Tuning a nanobody against a peptidyl-prolyl isomerase

The target, a peptidyl-prolyl cis-trans isomerase: MSDDEKLPSGWEKRMSRSSGRVYYFNHITNASQWERPSGSGADGAGDVEKVRCSHLLVKHSQSRRPSSWREENITRSKDEALQLIQKYIEQIKSGEEEFESLASQFSDCSSARNGGDLGLFGRGQMQKPFEDASFALKVGDMSGPVFTDSGVHIILRTG

The starting nanobody: EVQLVESGGRLVRTGGSLRLSCAASGSLSDIYAIGWFRQAPGKEREVVALITLRDGSTWHADFVKGRFTISRDNAKNTVYLQMNSLKPEDTAVYYCAAGKNDVLWLYWGQGTQVTVSS

Computed backbone of the complex, before any changes:
């Protein structure tokens, strides 16, 4: 693999301070991975009008609406919400848990009833950080933690 | 598809009361909730209250608790926002919206202006 090749949009090379290994981070989706992202190609045709995503939302005390089907008054901090999201990401990446299973049990969004599925949506329908991450994911890819006024999300693009 | 029409917005004095109506028509089978939102000039749109269509559960934002009450007339597919003890800070365009879930609000009314004078 040539080090001279440009990374796909949003990706940058980073160094893990704990292991000393090189990894890759996407500043639009907040995703990280050890493998160099593949995007040498034809992603430039990606003016899709709509995407389909699922998400897992963890709310916190500073959320616009700190209440959910799971908990009438959500008191966890923003930092605690992020820690839960990071734990869920690790569990999904390791294969220990599946996205749909965690979303059904722990998401603070009513979409938990459908495994976190939000269906199809276009630009202008979600808060901007959510929209940008959703449209930057390839089908099958998962975001890192994405922050909106609703809370902290994991986003999985399914279509 | 769903159509939403708000009515009832007007000028009212501080401490006054006002009831907004949201008439819903079309297919509501895929709709999780109907909510009231508001947007003051130069500010982002914010959720005020919502009511779920399946079981009638309600939620109200803290800045309106004890003052505003969302309700639904099941026979007429109309959702109301009763607004009491109005303050100048409540001045905004109020919108009715229908959502598929907590984050995806697909259908919006045209808005109705509420102005609260001192």
């Amino acid at each position: 693999m040539s080090d001279d090749e440009k990374l796909p949009s949003g990706w940058e090379k980073r160094m893990s301070r704990s292991s000393g290994r090189v990894y890759y981070f996407n500043h639009i989706t907040n995703a990280s991975q050890w493998e160099r992202p593949s995007g040498s190609g034809a992603d430039g045709a990606g003016d899709v009008e709509k995407v389909r995503c699922s998400h897992l939302l963890v709310k916190h005390s500073q959320s616009r609406r700190p209440s959910s089907w799971r908990e009438e008054n959500i008191t966890r901090s923003k930092d605690e919400a992020l820690q839960l999201i990071q734990k869920y990401i690790e569990q999904i990446k390791s294969g220990e848990e599946e996205f749909e299973s965690l979303a059904s049990q722990f998401s603070d969004c009513s979409s938990a009833r459908n495994g976190g599925d939000l269906g199809l949506f276009g630009r202008g329908q979600m808060q901007k950080p959510f929209e940008d991450a959703s449209f930057a994911l390839k089908v099958g890819d998962m975001s890192g933690p994405v922050f909106t006024d609703s809370g902290v999300h994991i986003i999985l693009r399914t279509g | 598809e769903v159509q939403l029409v708000e009515s009832g917005g007007r000028l009212v004095r501080t401490g006054g009361s006002l009831r907004l109506s949201c008439a819903a028509s079309g297919s509501l089978s895929d709709i999780y909730a109907i909510g009231w939102f508001r947007q003051a000039p130069g500010k982002e749109r914010e959720v005020v209250a919502l009511i779920t269509l399946r079981d009638g559960s309600t939620w109200h934002a803290d800045f309106v608790k004890g003052r505003f009450t969302i309700s639904r007339d099941n026979a007429k597919n109309t959702v109301y926002l009763q607004m009491n003890s109005l303050k100048p800070e409540d001045t905004a365009v109020y919108y009715c919206a229908a959502g598929k879930n907590d984050v995806l609000w697909l259908y919006w009314g045209q808005g109705t202006q509420v102005t609260v004078s001192s």

The site on the target combines a largely hydrophobic patch (H55, L118, F121, M126), a positively charged loop (R64, R65) and the neighbors C109 and S110. The nanobody reaches the patch and those neighbors mainly through CDR3, while CDR2 lies against the charged loop. Numbering is sequential along each chain, with no antibody scheme.

All structures and binding outcomes here are computed predictions, and none has been measured. Each variant is built on and compared with the template, the best design so far.

The first variant, Y to E at position 32, is flagged as probably neutral for predicted affinity. This CDR1 tyrosine rests against target S110, and glutamate hydrogen-bonds to it instead. Meanwhile, binder D102 loses its contact with target C109 and a hydrogen bond to the S110 backbone, and binder V103 leaves target L118. Gain and losses may cancel, and the template stays.

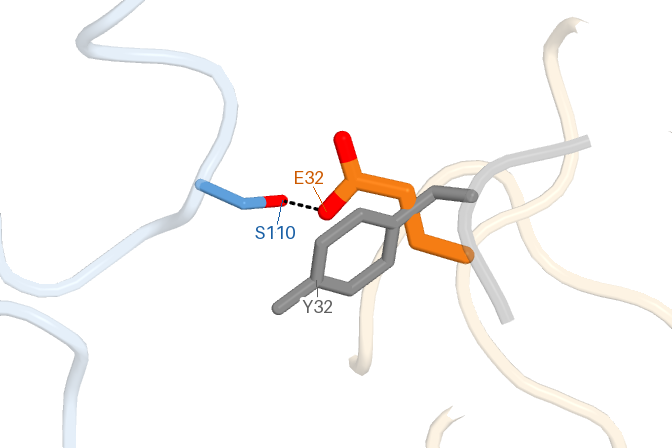
Y to E at position 32 beside target S110, with the old side chain gray, the new one orange and target residues blue. Throughout, dashed lines are the polar contacts of just the one model drawn; the discussion ignores those that don't recur across predictions.

Per the model, K to I at position 100 moves binding downward. The CDR3 lysine only grazes target L118, and the variant cannot be placed reliably, so the contacts leave this loss unexplained.

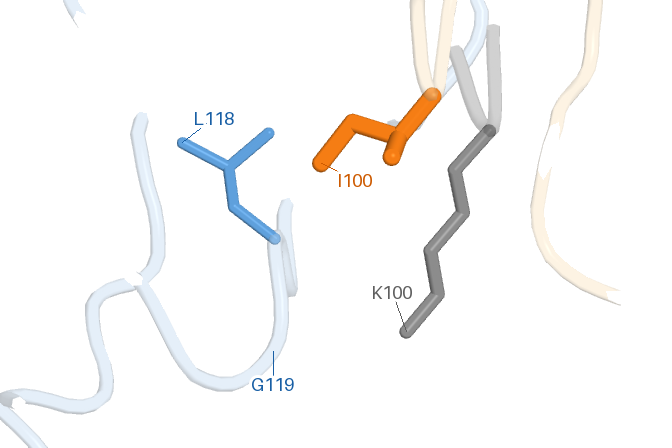
K to I at position 100, with target L118 and G119.

N to L at position 101 is predicted to hurt binding badly. The CDR3 asparagine lies against target C109, while the leucine variant has no dependable pose. The spot may need a compact, polar side chain.

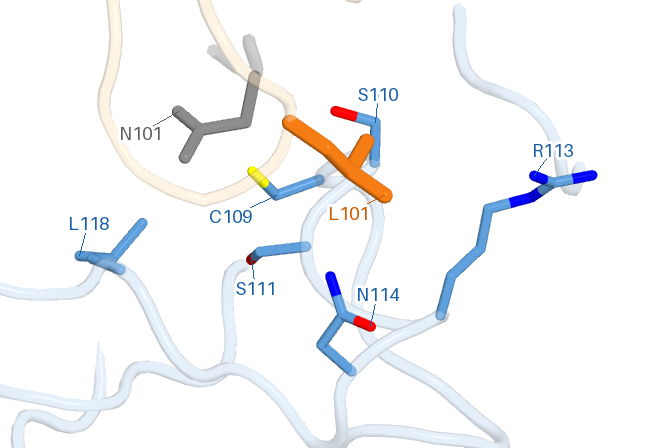
N to L at position 101, overlaid on the template's pose, with target C109, S110 and nearby residues.

For D to S at position 102, the call is that predicted binding is sharply down. This CDR3 aspartate forms a salt bridge with target R65, touches C109 and hydrogen-bonds with S110. The variant's placement is uncertain, but a neutral serine cannot supply that salt bridge.

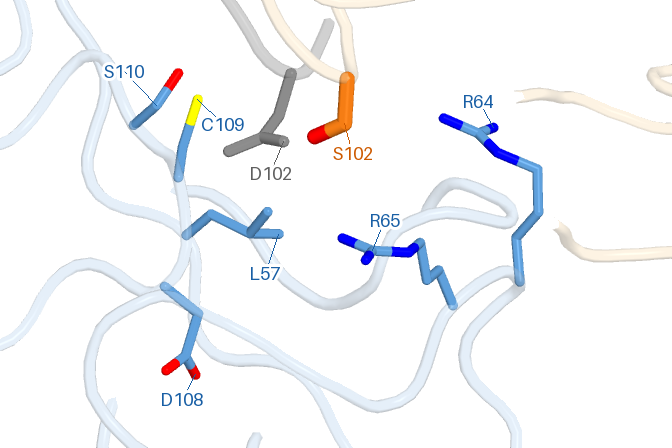
D to S at position 102, with target residues including R65, C109 and S110.

Y to N at position 32 is flagged for a predicted affinity loss. With no trustworthy pose, it is unclear what replaces the ring's contact with target S110. Glutamate is tolerated here, so losing the ring cannot be the whole explanation.

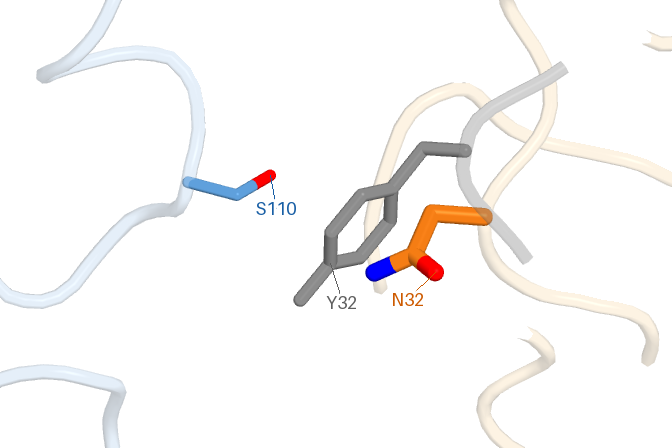
Y to N at position 32, with target S110.

After L to G at position 104, modelled binding falls steeply. The CDR3 leucine nestles against target F121, Q125 and M126. The variant has no clear placement, but glycine presumably leaves that surface uncovered and loosens the loop.

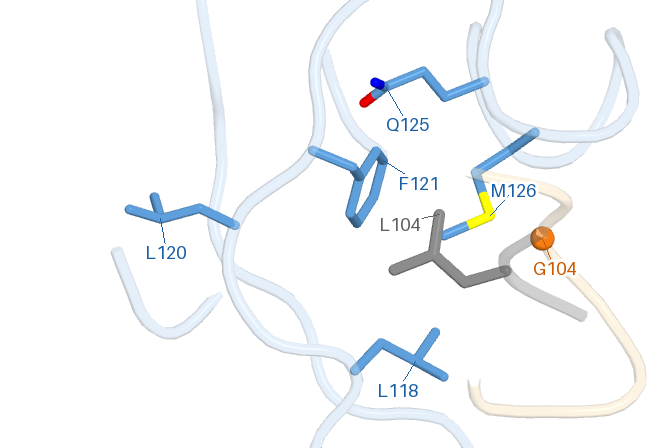
L to G at position 104, with target residues including F121, Q125 and M126.

D to F at position 102 greatly hurts predicted binding. The model finds no convincing pose, plausibly because a bulky, nonpolar ring can replace neither aspartate's charge pairing with target R65 nor its side-chain hydrogen bond to S110.

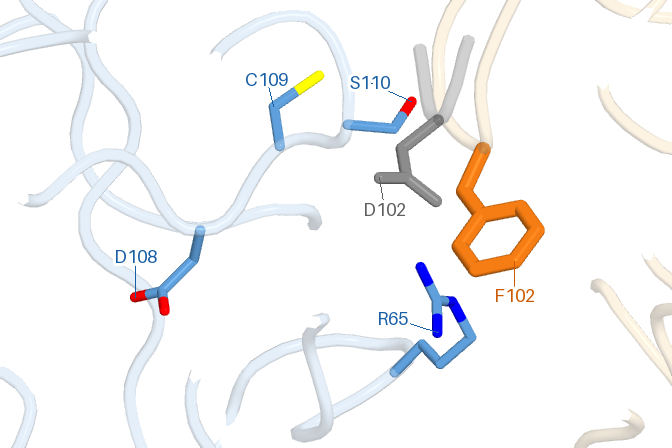
D to F at position 102, overlaid on the template's pose, with target R65, D108, C109 and S110.

The call on W to Q at position 59 is weaker predicted binding. The CDR2 tryptophan lies against target R65, and aromatic faces suit arginine's flat, charged tip. Glutamine likely offers less, though its contacts cannot be assigned.

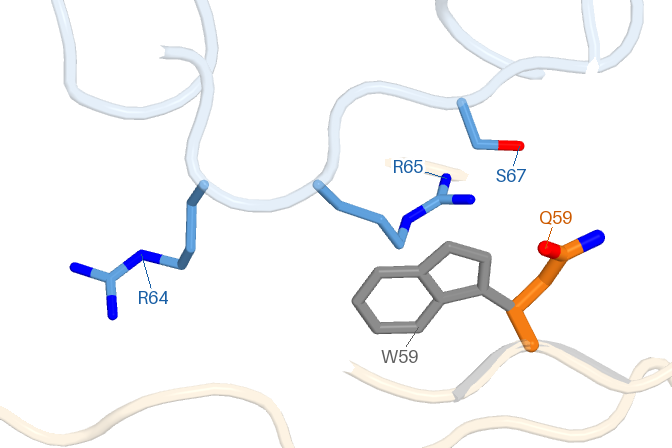
W to Q at position 59, overlaid on the template's pose, with target R64, R65 and S67.

D to Y at position 102 is flagged for a large loss of predicted affinity, with no reliable pose. Small, aromatic and hydroxyl-bearing replacements all fare poorly, which suggests that the negative charge facing target R65 matters.

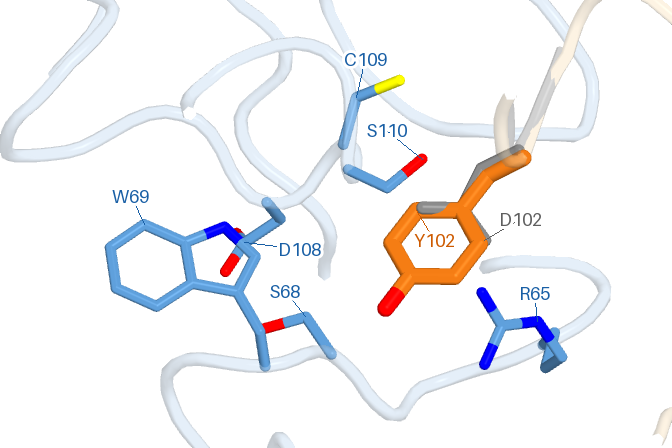
D to Y at position 102, overlaid on the template's pose, with target residues including R65, C109 and S110.

According to the model, K to L at position 100 lowers binding. As with isoleucine, the pose is unresolved. Lysine's faint contact with target L118 explains little, but a hydrophobic neighbor apparently does not guarantee that a hydrophobic residue will fit.

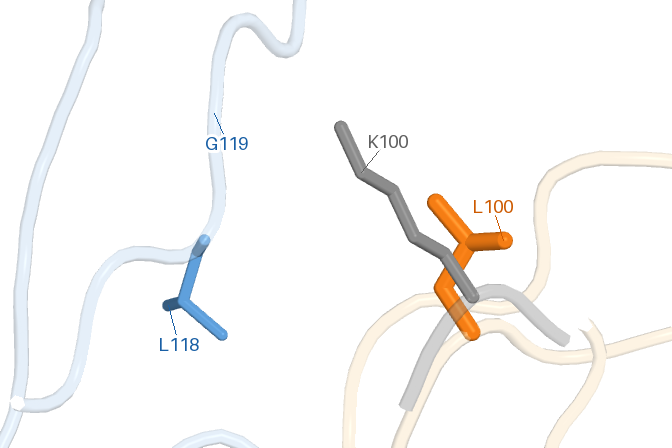
K to L at position 100, with target L118 and G119.

W to R at position 59 is computed to hurt binding severely. The ring against target R65 is gone, and no firm pose emerges. Repulsion from the target's arginines could explain why this costs more than neutral glutamine.

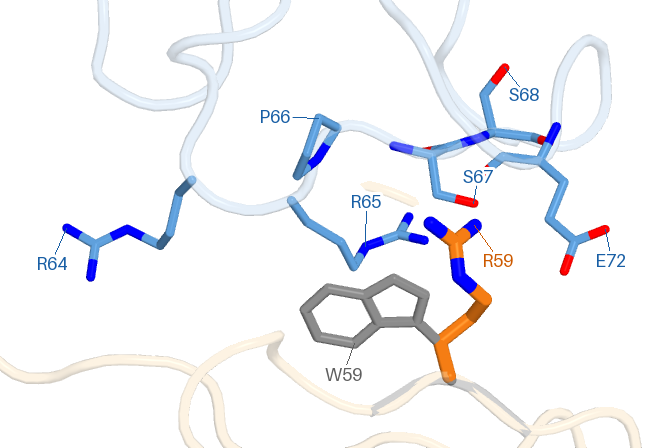
W to R at position 59, overlaid on the template's pose, with target R64, R65 and nearby residues.

For V to W at position 103, predicted binding is far down. The CDR3 valine tucks among target H55, C109, L118 and M126. Tryptophan is probably too large for that recess, although the model cannot settle on a placement. The starting nanobody is still the template.

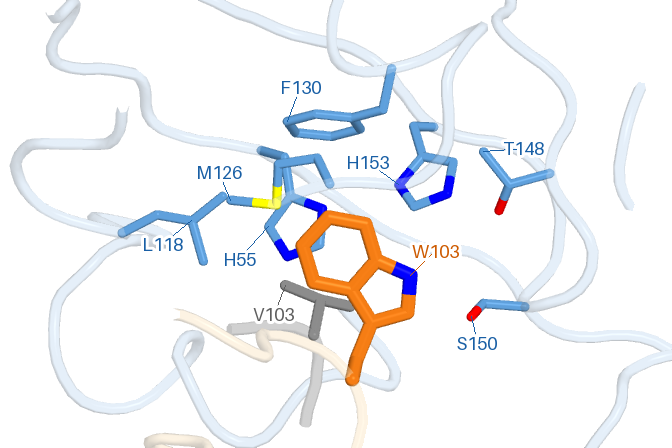
V to W at position 103, with target residues including H55, L118, M126 and F130.

T to Y at position 52 is flagged for a large gain in predicted affinity, and this variant becomes the template. The CDR2 threonine has no lasting contact, whereas tyrosine reaches target R65, plausibly offering it an aromatic face.

The whole pose also shifts. Binder D55 gains a salt bridge with target R65, binder L50 meets target R64, and binder R45 hydrogen-bonds to the backbone of target G124. Binder Y32, V47 and W59 give up their packing against target S110, R64 and R65, respectively. The benefit may come from this rearrangement as well as the ring itself.

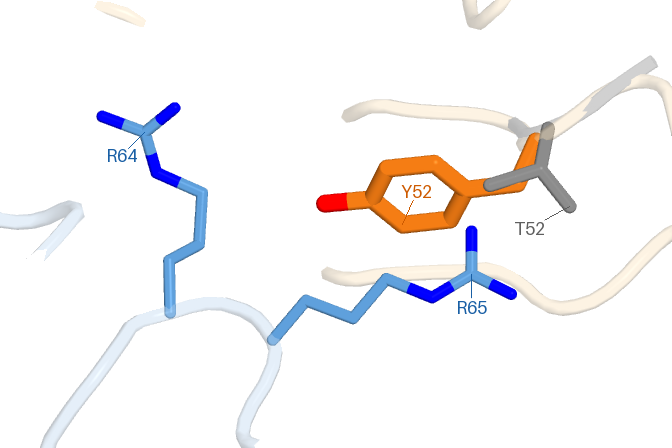
T to Y at position 52, with the old binder overlaid on the new pose beside target R64 and R65.

With Y to S at position 32, modelled binding drops far below the new template's. Tyrosine now only brushes target K59 and R65, and serine holds no stable contact. Binder W105 gains a backbone hydrogen bond to target Q125, but binder R45, D102 and V103 lose contacts with target G124, L57 and L118, respectively. In this pose, the tyrosine may support the interface indirectly, and it stays.

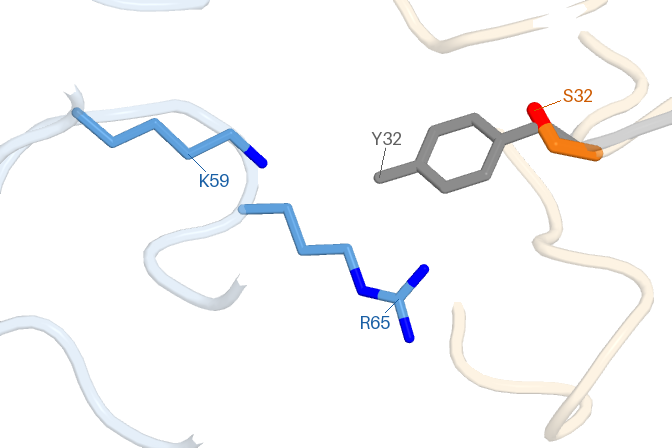
Y to S at position 32, with target K59 and R65.

L to V at position 104 helps predicted binding, and the mutation is kept. Leucine touches target F121, Q125 and M126, while valine keeps F121 and trades the others for L118 and F130. Unlike glycine, it still offers a hydrophobic side chain, and its shorter shape may seat the loop better. Binder K100 gains a backbone hydrogen bond to target S110. Binder D102 gains a salt bridge and a backbone hydrogen bond with target R64, while losing contacts with target L57, K59 and S150.

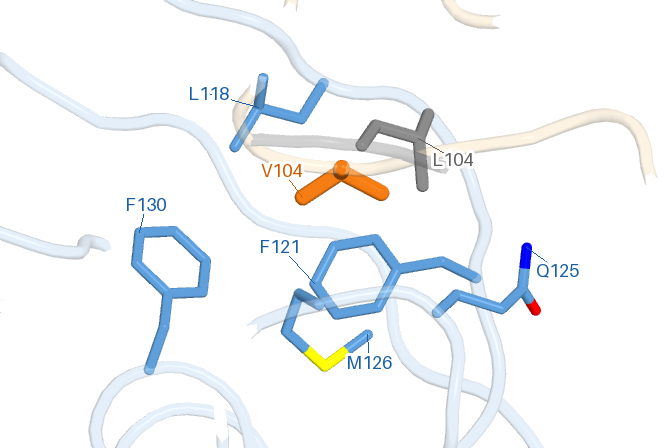
L to V at position 104, with target L118, F121, Q125, M126 and F130.

The best design overall carries T to Y at position 52 and L to V at position 104. Its interface is modelled with confidence, and it is predicted to bind far better than the start.

Its sequence: EVQLVESGGRLVRTGGSLRLSCAASGSLSDIYAIGWFRQAPGKEREVVALIYLRDGSTWHADFVKGRFTISRDNAKNTVYLQMNSLKPEDTAVYYCAAGKNDVVWLYWGQGTQVTVSS

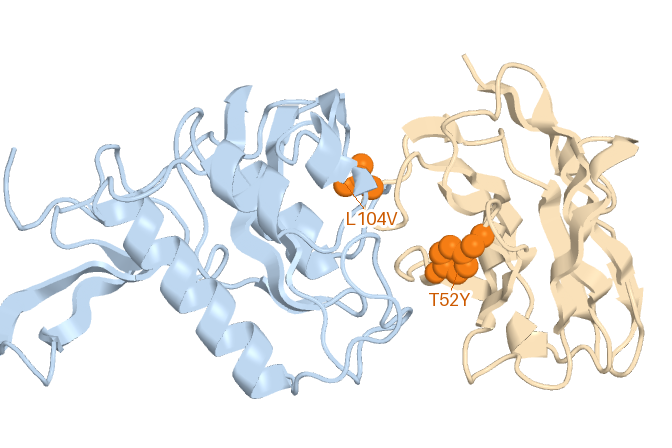
The final complex, with the target pale blue, the binder pale orange and the side chains changed at positions 52 and 104 as orange spheres.

Against this target, the predictions favor aromatic and acidic partners for the arginine loop. Binder Y52 and D55 engage target R65, backed by hydrogen bonds from binder Y32 and S57, while binder L50, W59 and D102 engage target R64. On the hydrophobic patch they favor compact, branched side chains: binder V103 against target H55, F130 and H153, and binder V104 against target L118, F121 and F130. Nearby, binder N101 lies against target C109, and binder W105 and W108 hold target Q125.

In the binder, the predictions argue against removing the charge at 102, replacing the ring at 59 (especially with a positive charge), putting a bulky ring at 103 or stripping the side chain from 104. They also favor tyrosine over serine or asparagine at 32, and the polar K100 and N101 over the hydrophobic replacements tried.